The target was a MEKHLA domain-containing protein from an unclassified Endozoicomonas.

Target sequence: MISPQDPFLQQQGLLMANSYHTLRGQLLCGLPLNDSELGKKLYEHPSVILSHGTESDPVFCYGNLSAQSLFEMDWNTLTQMPSRHSAEQLNREERDRLLKIVSESGYIKNYSGIRVSSTGRRFLIEQAVVWNLYDEEDKYRGQAAKFNDWTFL

Starting minibinder sequence: MARRRLRVEIFEFDEEEIAEYRRRFREEMERNPRYGELRSLTLFLAADGGFVTPFEAERGGRPLLVVIFDEEDEEVARAVEEVAEEVRRARRRR

Backbone model:
């Protein structure tokens, strides 16, 4: 279990929030970028927030409390879970087209999808935003997703 | 581990066309008996035999509508293209 005071939460929170602001011109969850408690506030925020790194088959590296609750997984379990399934089903040409669009856009919005929790509960995610993460040197560091609407099926 | 044949379609629609597409696509799916049981709201991007919703991206400040779907699901594949043609026709009549 990660502590709300863990330095990683502030570090990752800043990465997600600065990237979100750069790409969308908006504050992530309405929180100021210079908030010294930004990481804690994102971690405890009622929106689901998830992030993964840059490996070819990415695993989540971050999931806030709302994500852990919805997926019914603790931090350790969630951060060992592969973050995607659909991209593996695209052939290489279609995958390259999708990745190019996302790379040029930097983000996507109004994404919907069905997910399953660790106990088998199915839910529809709606109006999700996915955005690319860039560090202070403009190096790609992965992706984050945020949503605050879901419907149990 | 069977690999599905997913396809990506990209439509250079403005915001009004995207809204029209989403409305028409929902109506098309709601009329299908297969979707009416669970609802037009059930979307399967990575699920076997599922449907995908369109999502939106940008290029140069202009919106794009991106649809990922199972090209072997003939009802979905047909709907993706037919709704796009209906939106184009509606805009040409203006």

Every structure and outcome described here came from computational prediction, and none was measured in a laboratory.

## Step 1: R22A

The first swap shortened Arg22, a residue in the binder's first helix that hydrogen-bonded to the backbone of the target's Asn110. With R22A on the binder, predicted binding went down against the parent sequence, the best design so far.

The variant could not be placed reliably on the target. Alanine cannot supply that side-chain hydrogen bond, which may have helped anchor the starting design. Arg22 stayed.

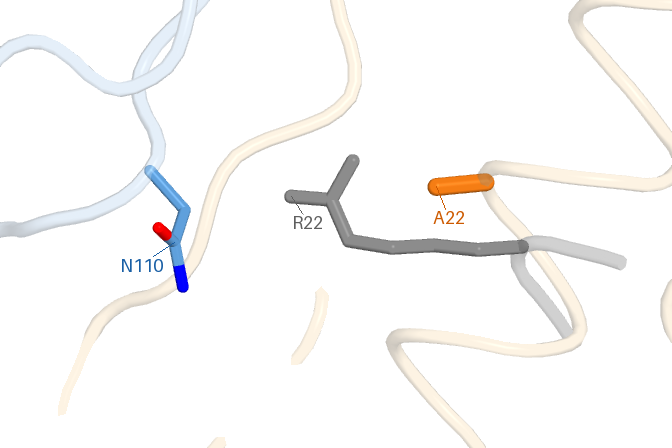
R22A near the target's Asn110, with the old side chain in gray, the new one in orange and target residues in blue. Here and below, any dashes link polar atoms that lie close in one sampled model; the text goes by what most predictions agree on, which may be fewer bonds.

## Step 2: R39L

Arg39, on the binder's second strand, had no consistent contact with the target. Computed against the parent sequence, R39L was negative for binding.

No dependable binding position emerged. The swap traded a charge for a hydrophobic group, but the contacts did not explain why that mattered, and it was dropped.

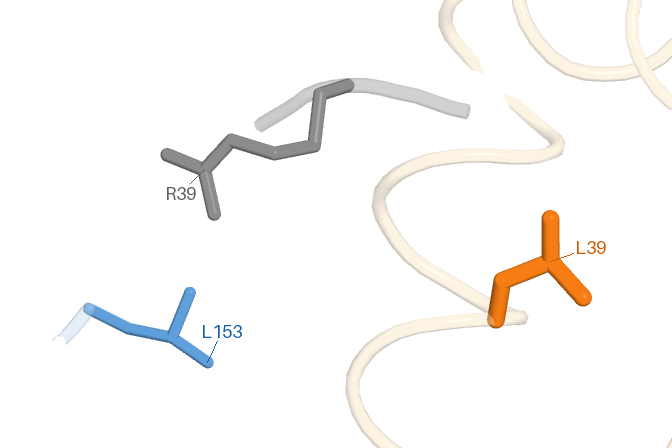
R39L laid onto the earlier design's pose, with the target's Leu153.

## Step 3: R59G

The binder's Arg59, on its fourth strand, only grazed the target's Glu104. When it came to R59G, modelled binding suffered.

The placement of the binder became uncertain. Glycine may have loosened the strand, or the arginine's charge may have offered a weak attraction to Glu104. The parent sequence was kept.

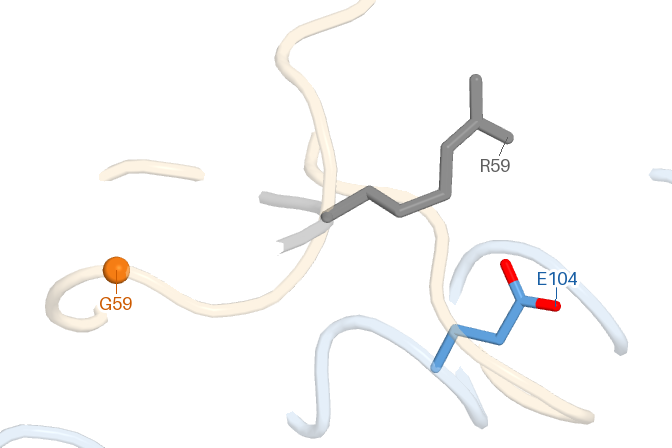
R59G laid onto the earlier design's pose, with the target's Glu104.

## Step 4: I10V + E56D

The binder's Ile10 rested against the target's Ile101. The binder's Glu56 shared a backbone hydrogen bond with the target's Lys109, lay against Lys109 and Asn110, and hydrogen-bonded to the latter. Once I10V + E56D was made, the predicted interaction was undermined.

The complex had no well-defined arrangement. Each swap preserved the chemistry but removed a carbon, so lost reach was a plausible cause at either position. Neither was retained.

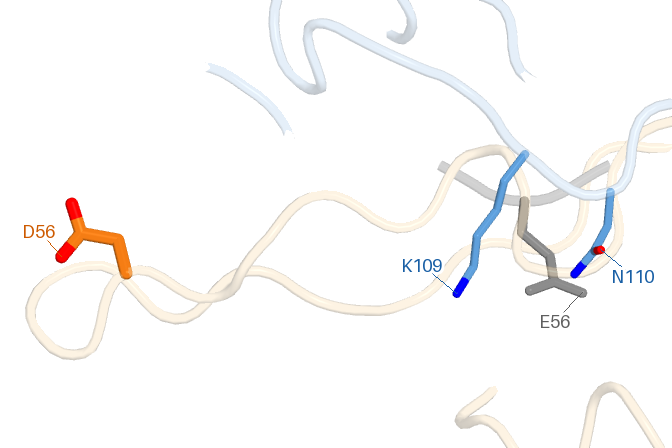
E56D laid onto the earlier design's pose, with the target's Lys109 and Asn110.

## Step 5: V8A + T53R

The binder's Val8 touched the target's Glu94 and made backbone hydrogen bonding contacts with Glu94 and Arg97. On the binder's fourth strand, Thr53 sat against the target's Ser112. V8A + T53R lowered predicted binding relative to the parent sequence.

No trustworthy pose was found. Alanine offers less surface and favors strands less than valine, while arginine needs more room than threonine. Either could have been responsible, and the pair was set aside.

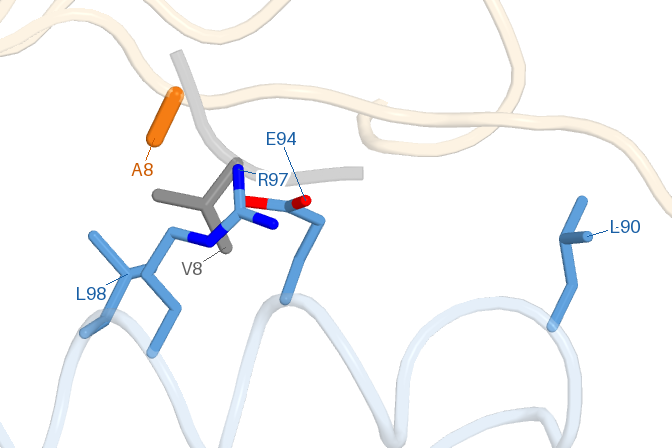
V8A with the target's Leu90, Glu94, Arg97 and Leu98.

## Step 6: T42N + T53R

Thr42, in a binder loop, just brushed the target's Ile114, while the binder's Thr53 contacted the target's Ser112. The computed outcome of T42N + T53R was positive for binding.

The binder shifted on the target. Its Asn42 settled against the target's Asn110, and its Arg53 lay against the target's Tyr111 and hydrogen-bonded to the backbone of Ser112. Longer polar side chains seemed to suit this stretch, though neither swap was tested alone. Arginine could evidently be accommodated at 53, which cast suspicion on V8A in the previous step. This variant became the parent sequence.

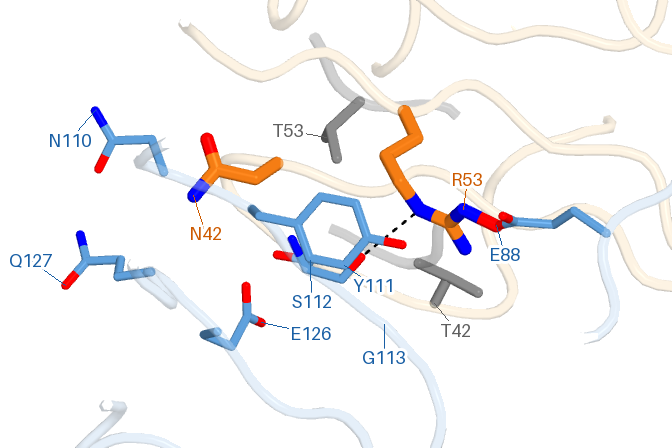
T42N + T53R, with the old binder laid onto the new pose, near target residues including Asn110, Tyr111 and Ser112.

## Step 7: R7H + R39Q

The binder's Arg7 made only glancing contact with the target's Glu94, and the binder's Arg39 had no steady partner. With R7H + R39Q, modelled binding suffered badly.

The variant found no convincing position. Both swaps removed positive charge, perhaps weakening attraction to the target's acidic residues, but direct contacts could not account for so large a loss. Both arginines stayed.

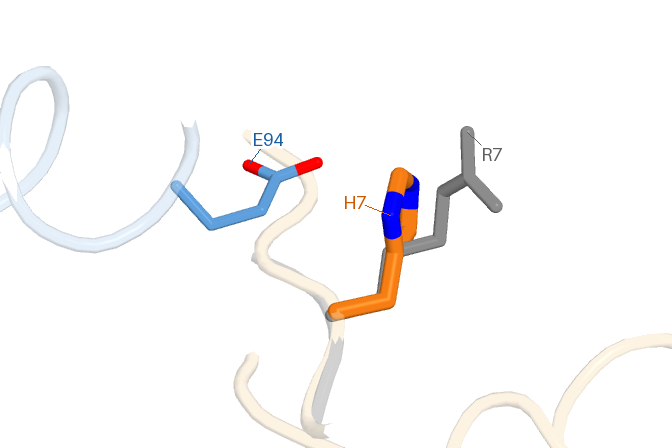
R7H laid onto the earlier design's pose, with the target's Glu94.

## Step 8: V8Y + I68L

The binder's Val8 now had a backbone hydrogen bond with the target's Arg97, and Ile68, on the binder's fifth strand, lightly touched the target's Leu90 and Leu98. Once V8Y + I68L was introduced, the computed interaction weakened.

Tyr8 leaned on the target's Arg97 and Ile101 without the hydrogen bond, and Leu68 met the target's Glu94. The binder's Leu6 moved from target Leu90 to Glu94, and its Ile10 left target Ile101. The binder's Asn42 and Leu43 gained contacts with target Ser112 and Ile114, respectively. The bulky ring may have kept the binder's first strand from seating well against the target helix. The pair was discarded.

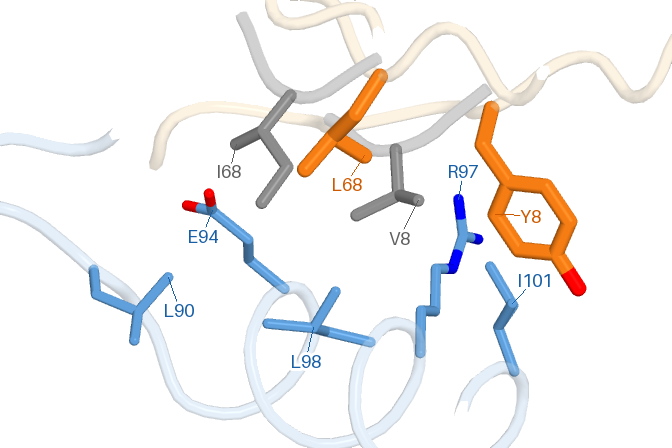
V8Y + I68L with the target's Leu90, Glu94, Arg97, Leu98 and Ile101.

## Step 9: V8T + E72D

These swaps replaced the binder's Val8, with its backbone hydrogen bond to the target's Arg97, and the binder's Glu72, a loop residue with no lasting target contact. V8T + E72D raised predicted binding above that of the parent sequence.

Thr8 hydrogen-bonded to the target's Arg97, while Asp72 remained off the interface. The binder's Leu6 left target Leu90 for Glu93 and Glu94 and gained a backbone hydrogen bond with Arg97, although the binder's Ile10 lost target Ile101. Threonine keeps valine's branched shape and adds a hydroxyl, a plausible match for this charged helix, but its effect was not isolated. Both swaps were carried forward.

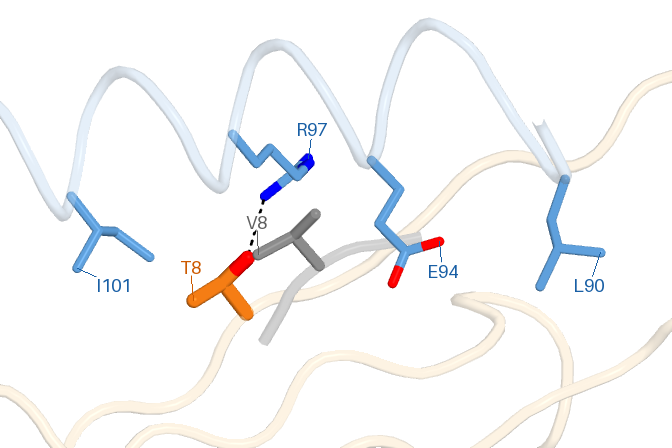
V8T with the target's Leu90, Glu94, Arg97 and Ile101.

## Step 10: E56M

By now the binder's Glu56 formed a salt bridge with the target's Lys109, alongside their backbone pairing and its hydrogen bond to the target's Asn110. Computed against the parent sequence, E56M was strongly negative for binding.

Met56 kept the backbone pairing and still lay against Lys109, but the salt bridge and the Asn110 contacts vanished. The binder's Phe55 lost target Tyr111, and its Asn42 replaced its Arg22 in bonding to the Asn110 backbone, while its Leu43 reached target Ser112. Methionine has comparable length but no charge, so the carboxylate was probably what counted. Glu56 stayed.

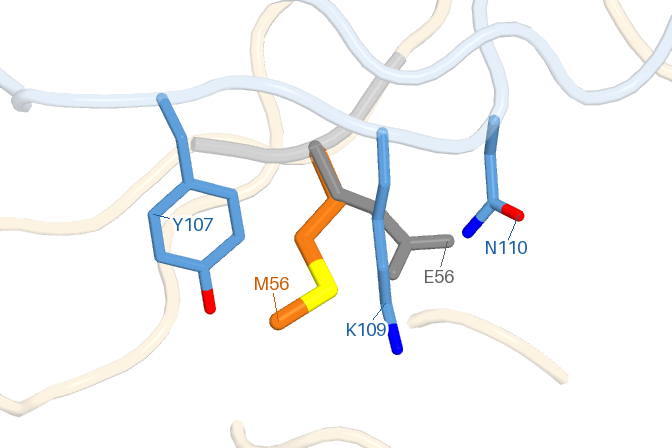
E56M with the target's Tyr107, Lys109 and Asn110.

## Step 11: L43I + F51I

Leu43, on the binder's third strand, skimmed the target's Ser112, Gly113 and Leu124, and the binder's Phe51 pressed against the target's Glu94. With L43I + F51I, expected binding suffered severely.

The binder could no longer be positioned with confidence. Both sites stayed hydrophobic, which suggested that shape mattered: isoleucine branches closer to the backbone and lacks a flat ring. The parent sequence stood.

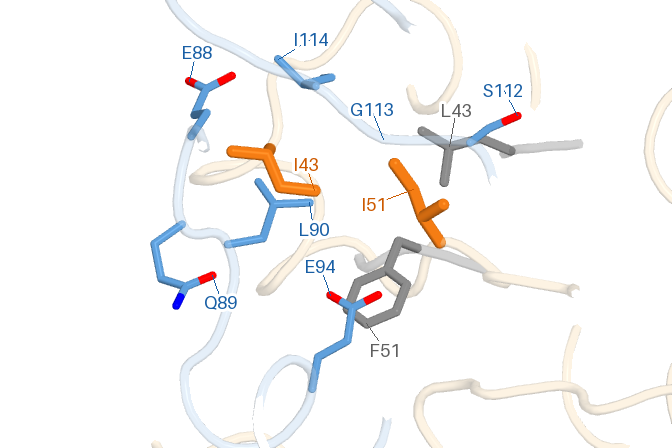
L43I + F51I laid onto the earlier design's pose, near target residues including Glu94, Ser112 and Gly113.

## Step 12: S40V + F55Y

Ser40, in a binder loop, grazed the target's Ser112, Leu124 and Glu126. The binder's Phe55 nestled among the target's Leu98, Ile101, Ile108 and Tyr111. Once S40V + F55Y was made, the modelled interaction was sharply undermined.

No reliable complex resulted. Tyrosine's hydroxyl may have fitted poorly in that hydrophobic patch, though valine could also have strained the loop. Neither swap was kept.

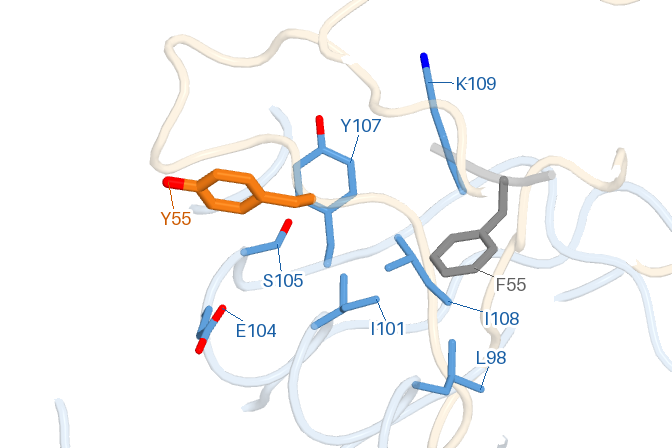
F55Y laid onto the earlier design's pose, near target residues including Leu98, Ile101 and Ile108.

## Step 13: F55K + E56V

This step changed both the binder's Phe55, in the target's hydrophobic patch, and its Glu56, partner to the target's Lys109 and Asn110. F55K + E56V sent predicted binding far below that of the parent sequence.

The binding position was unresolved. The swaps put a charge where a nonpolar ring had been and a nonpolar group where a charge had been, probably mismatching both sites. They were dropped.

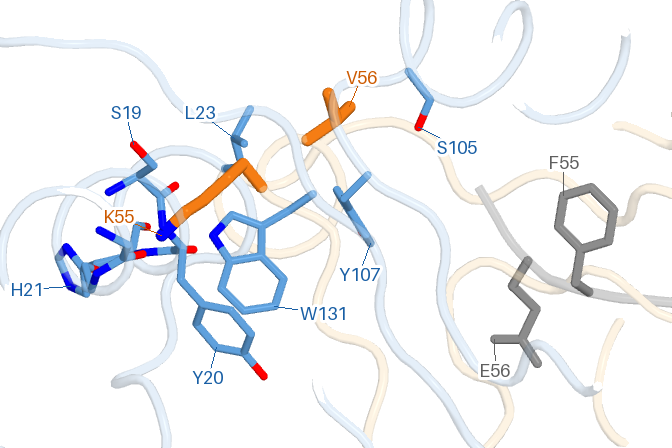
F55K + E56V laid onto the earlier design's pose, with target residues including Leu23, Ser105 and Tyr107.

## Step 14: F51Y + I68Q

The binder's Phe51 rested on the target's Glu94, and its Ile68 made faint contact with the target's Glu94 and Arg97. The computed result of F51Y + I68Q was heavily negative for binding.

Tyr51 held no steady contact, and Gln68 only brushed the target's Glu94 and Leu98. The binder's Leu6 and Thr8 lost their hydrogen bonds to target Arg97, and Leu6 left target Glu93. Elsewhere, the binder's Leu43 gained target Ile114 and Leu124, and its Arg53 bonded to target Tyr111. The added polarity may have unsettled the grip on the helix, outweighing those gains. The parent sequence remained.

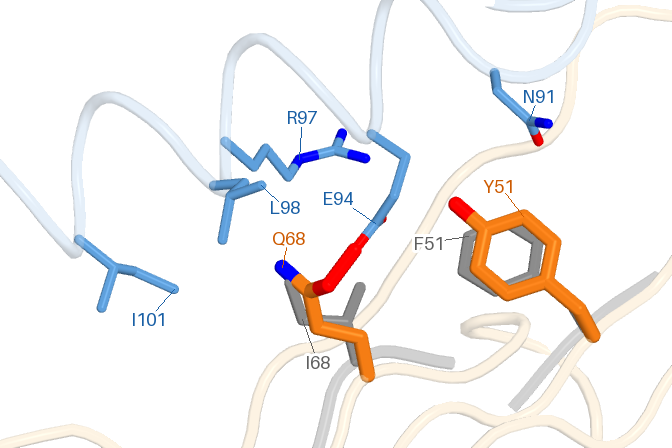
F51Y + I68Q with the target's Asn91, Glu94, Arg97, Leu98 and Ile101.

## Step 15: R7V + E56A

The binder's Arg7 lay at the fringe of the target's Arg97, while its Glu56 engaged the target's Lys109 and Asn110. With R7V + E56A, predicted binding suffered greatly.

The variant had no credible placement. Losing the carboxylate was a likely cause, as with E56M, although removing Arg7 may have contributed. Both swaps were rejected.

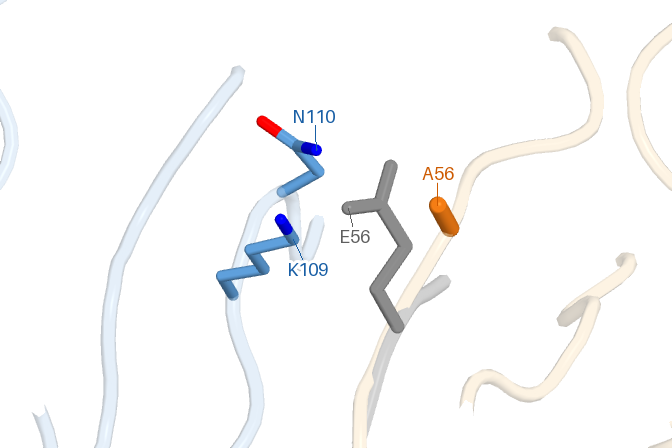
E56A with the target's Lys109 and Asn110.

## Step 16: L6K + F55L

The binder's Leu6 lay along the target's Glu93, Glu94 and Arg97, with backbone hydrogen bonding to Glu93 and Arg97. The binder's Phe55 occupied the patch around the target's Leu98 and Ile108. Once L6K + F55L was made, the computed interaction was much weaker.

The pose was again uncertain. Leucine may have underfilled the space left by the ring, or lysine may have been unwelcome beside the target's Arg97. Neither went forward.

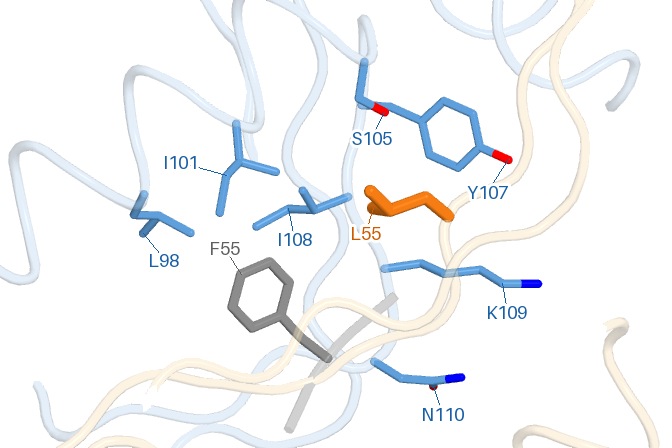
F55L laid onto the earlier design's pose, near target residues including Leu98, Ile101 and Ile108.

## Step 17: P54L

Pro54, on the binder's fourth strand, had only marginal contact with the target's Asn110. With P54L on the binder, predicted binding went up.

Leu54 touched Asn110 just as lightly. The binder's Asn42 took over from its Arg22 in hydrogen bonding to the Asn110 backbone, and its Leu43 settled onto target Ser112, so the Arg22 bond was apparently dispensable by this stage. The benefit was probably indirect: proline lacks a backbone NH and restricts strand geometry, so replacing it may have steadied the strand carrying the binder's Arg53, Phe55 and Glu56. This became the parent sequence.

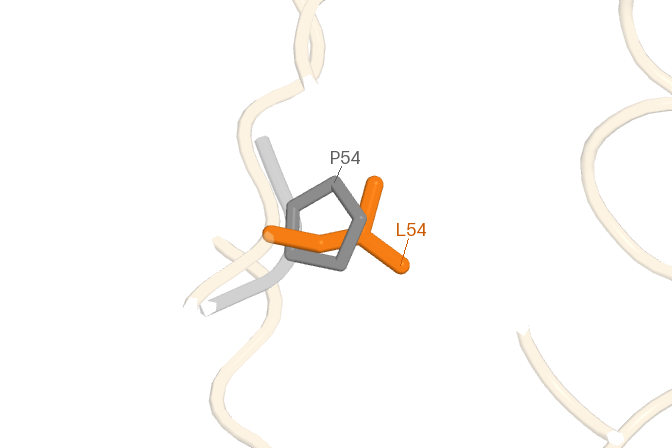
P54L, with no target residue close enough to be drawn.

## Step 18: E28V

Glu28, in the binder's first helix, had no regular contact with the target. Computed against the parent sequence, E28V was essentially flat for binding.

Val28 also stayed clear of the target, which likely explained the indifference. The swap was not adopted.

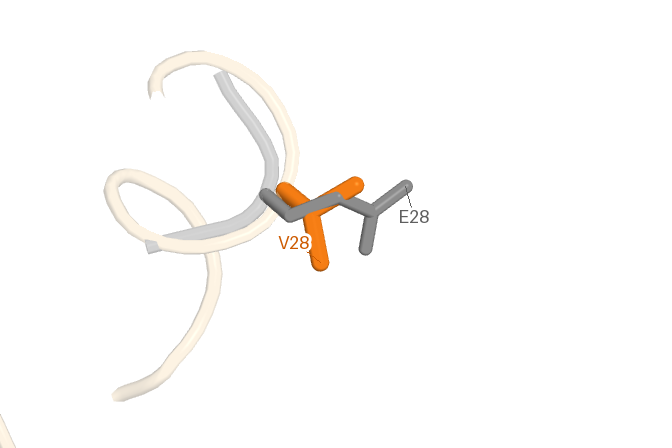
E28V, with no target residue near enough to be shown.

## The resulting design

The best design came from step 17 and carried V8T + T42N + T53R + P54L + E72D. Its predicted binding was far better than that of the starting design, and its interface was modelled with confidence.

Final sequence: MARRRLRTEIFEFDEEEIAEYRRRFREEMERNPRYGELRSLNLFLAADGGFVRLFEAERGGRPLLVVIFDEDDEEVARAVEEVAEEVRRARRRR

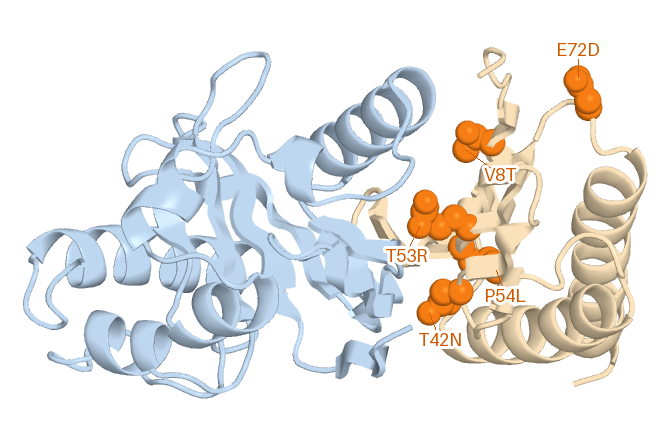
The whole final complex, with the target in pale blue, the binder in pale orange and the side chains that differ from the start as orange spheres.

## What the predictions favored

The binder's fourth strand carried the core of the interface. The predictions favored phenylalanine at 55, against the target's Leu98, Ile101, Ile108 and Tyr111, and glutamate at 56, pairing with the target's Lys109 and Asn110. The binder's Arg53 formed a salt bridge with target Glu94 and bonded to the Ser112 backbone, while its Glu58 held target Ser105 and Tyr107. Between them, leucine was preferred to proline at binder position 54.

Along the target helix, the predictions favored the binder's Leu6 and a small, branched, polar Thr8 at target Arg97, supported by binder Phe51 on target Glu94 and binder Val66 on target Ile101. On the other flank, the binder's Asn42 bonded to the target's Asn110 backbone, and its Leu38, Leu43 and Leu45 covered the target's Ser112 to Ile114 stretch and Leu124.

The clearest change to avoid was removing the charge at binder position 56. Variants that shortened that glutamate, replaced Phe51 or Phe55, or put alanine or tyrosine at 8 also had weaker predicted binding, though always in company with another swap. The predictions likewise disfavored the tested replacements of the binder's Arg7, Arg22, Arg39 and Arg59, so a residue with little direct contact was not necessarily free to change.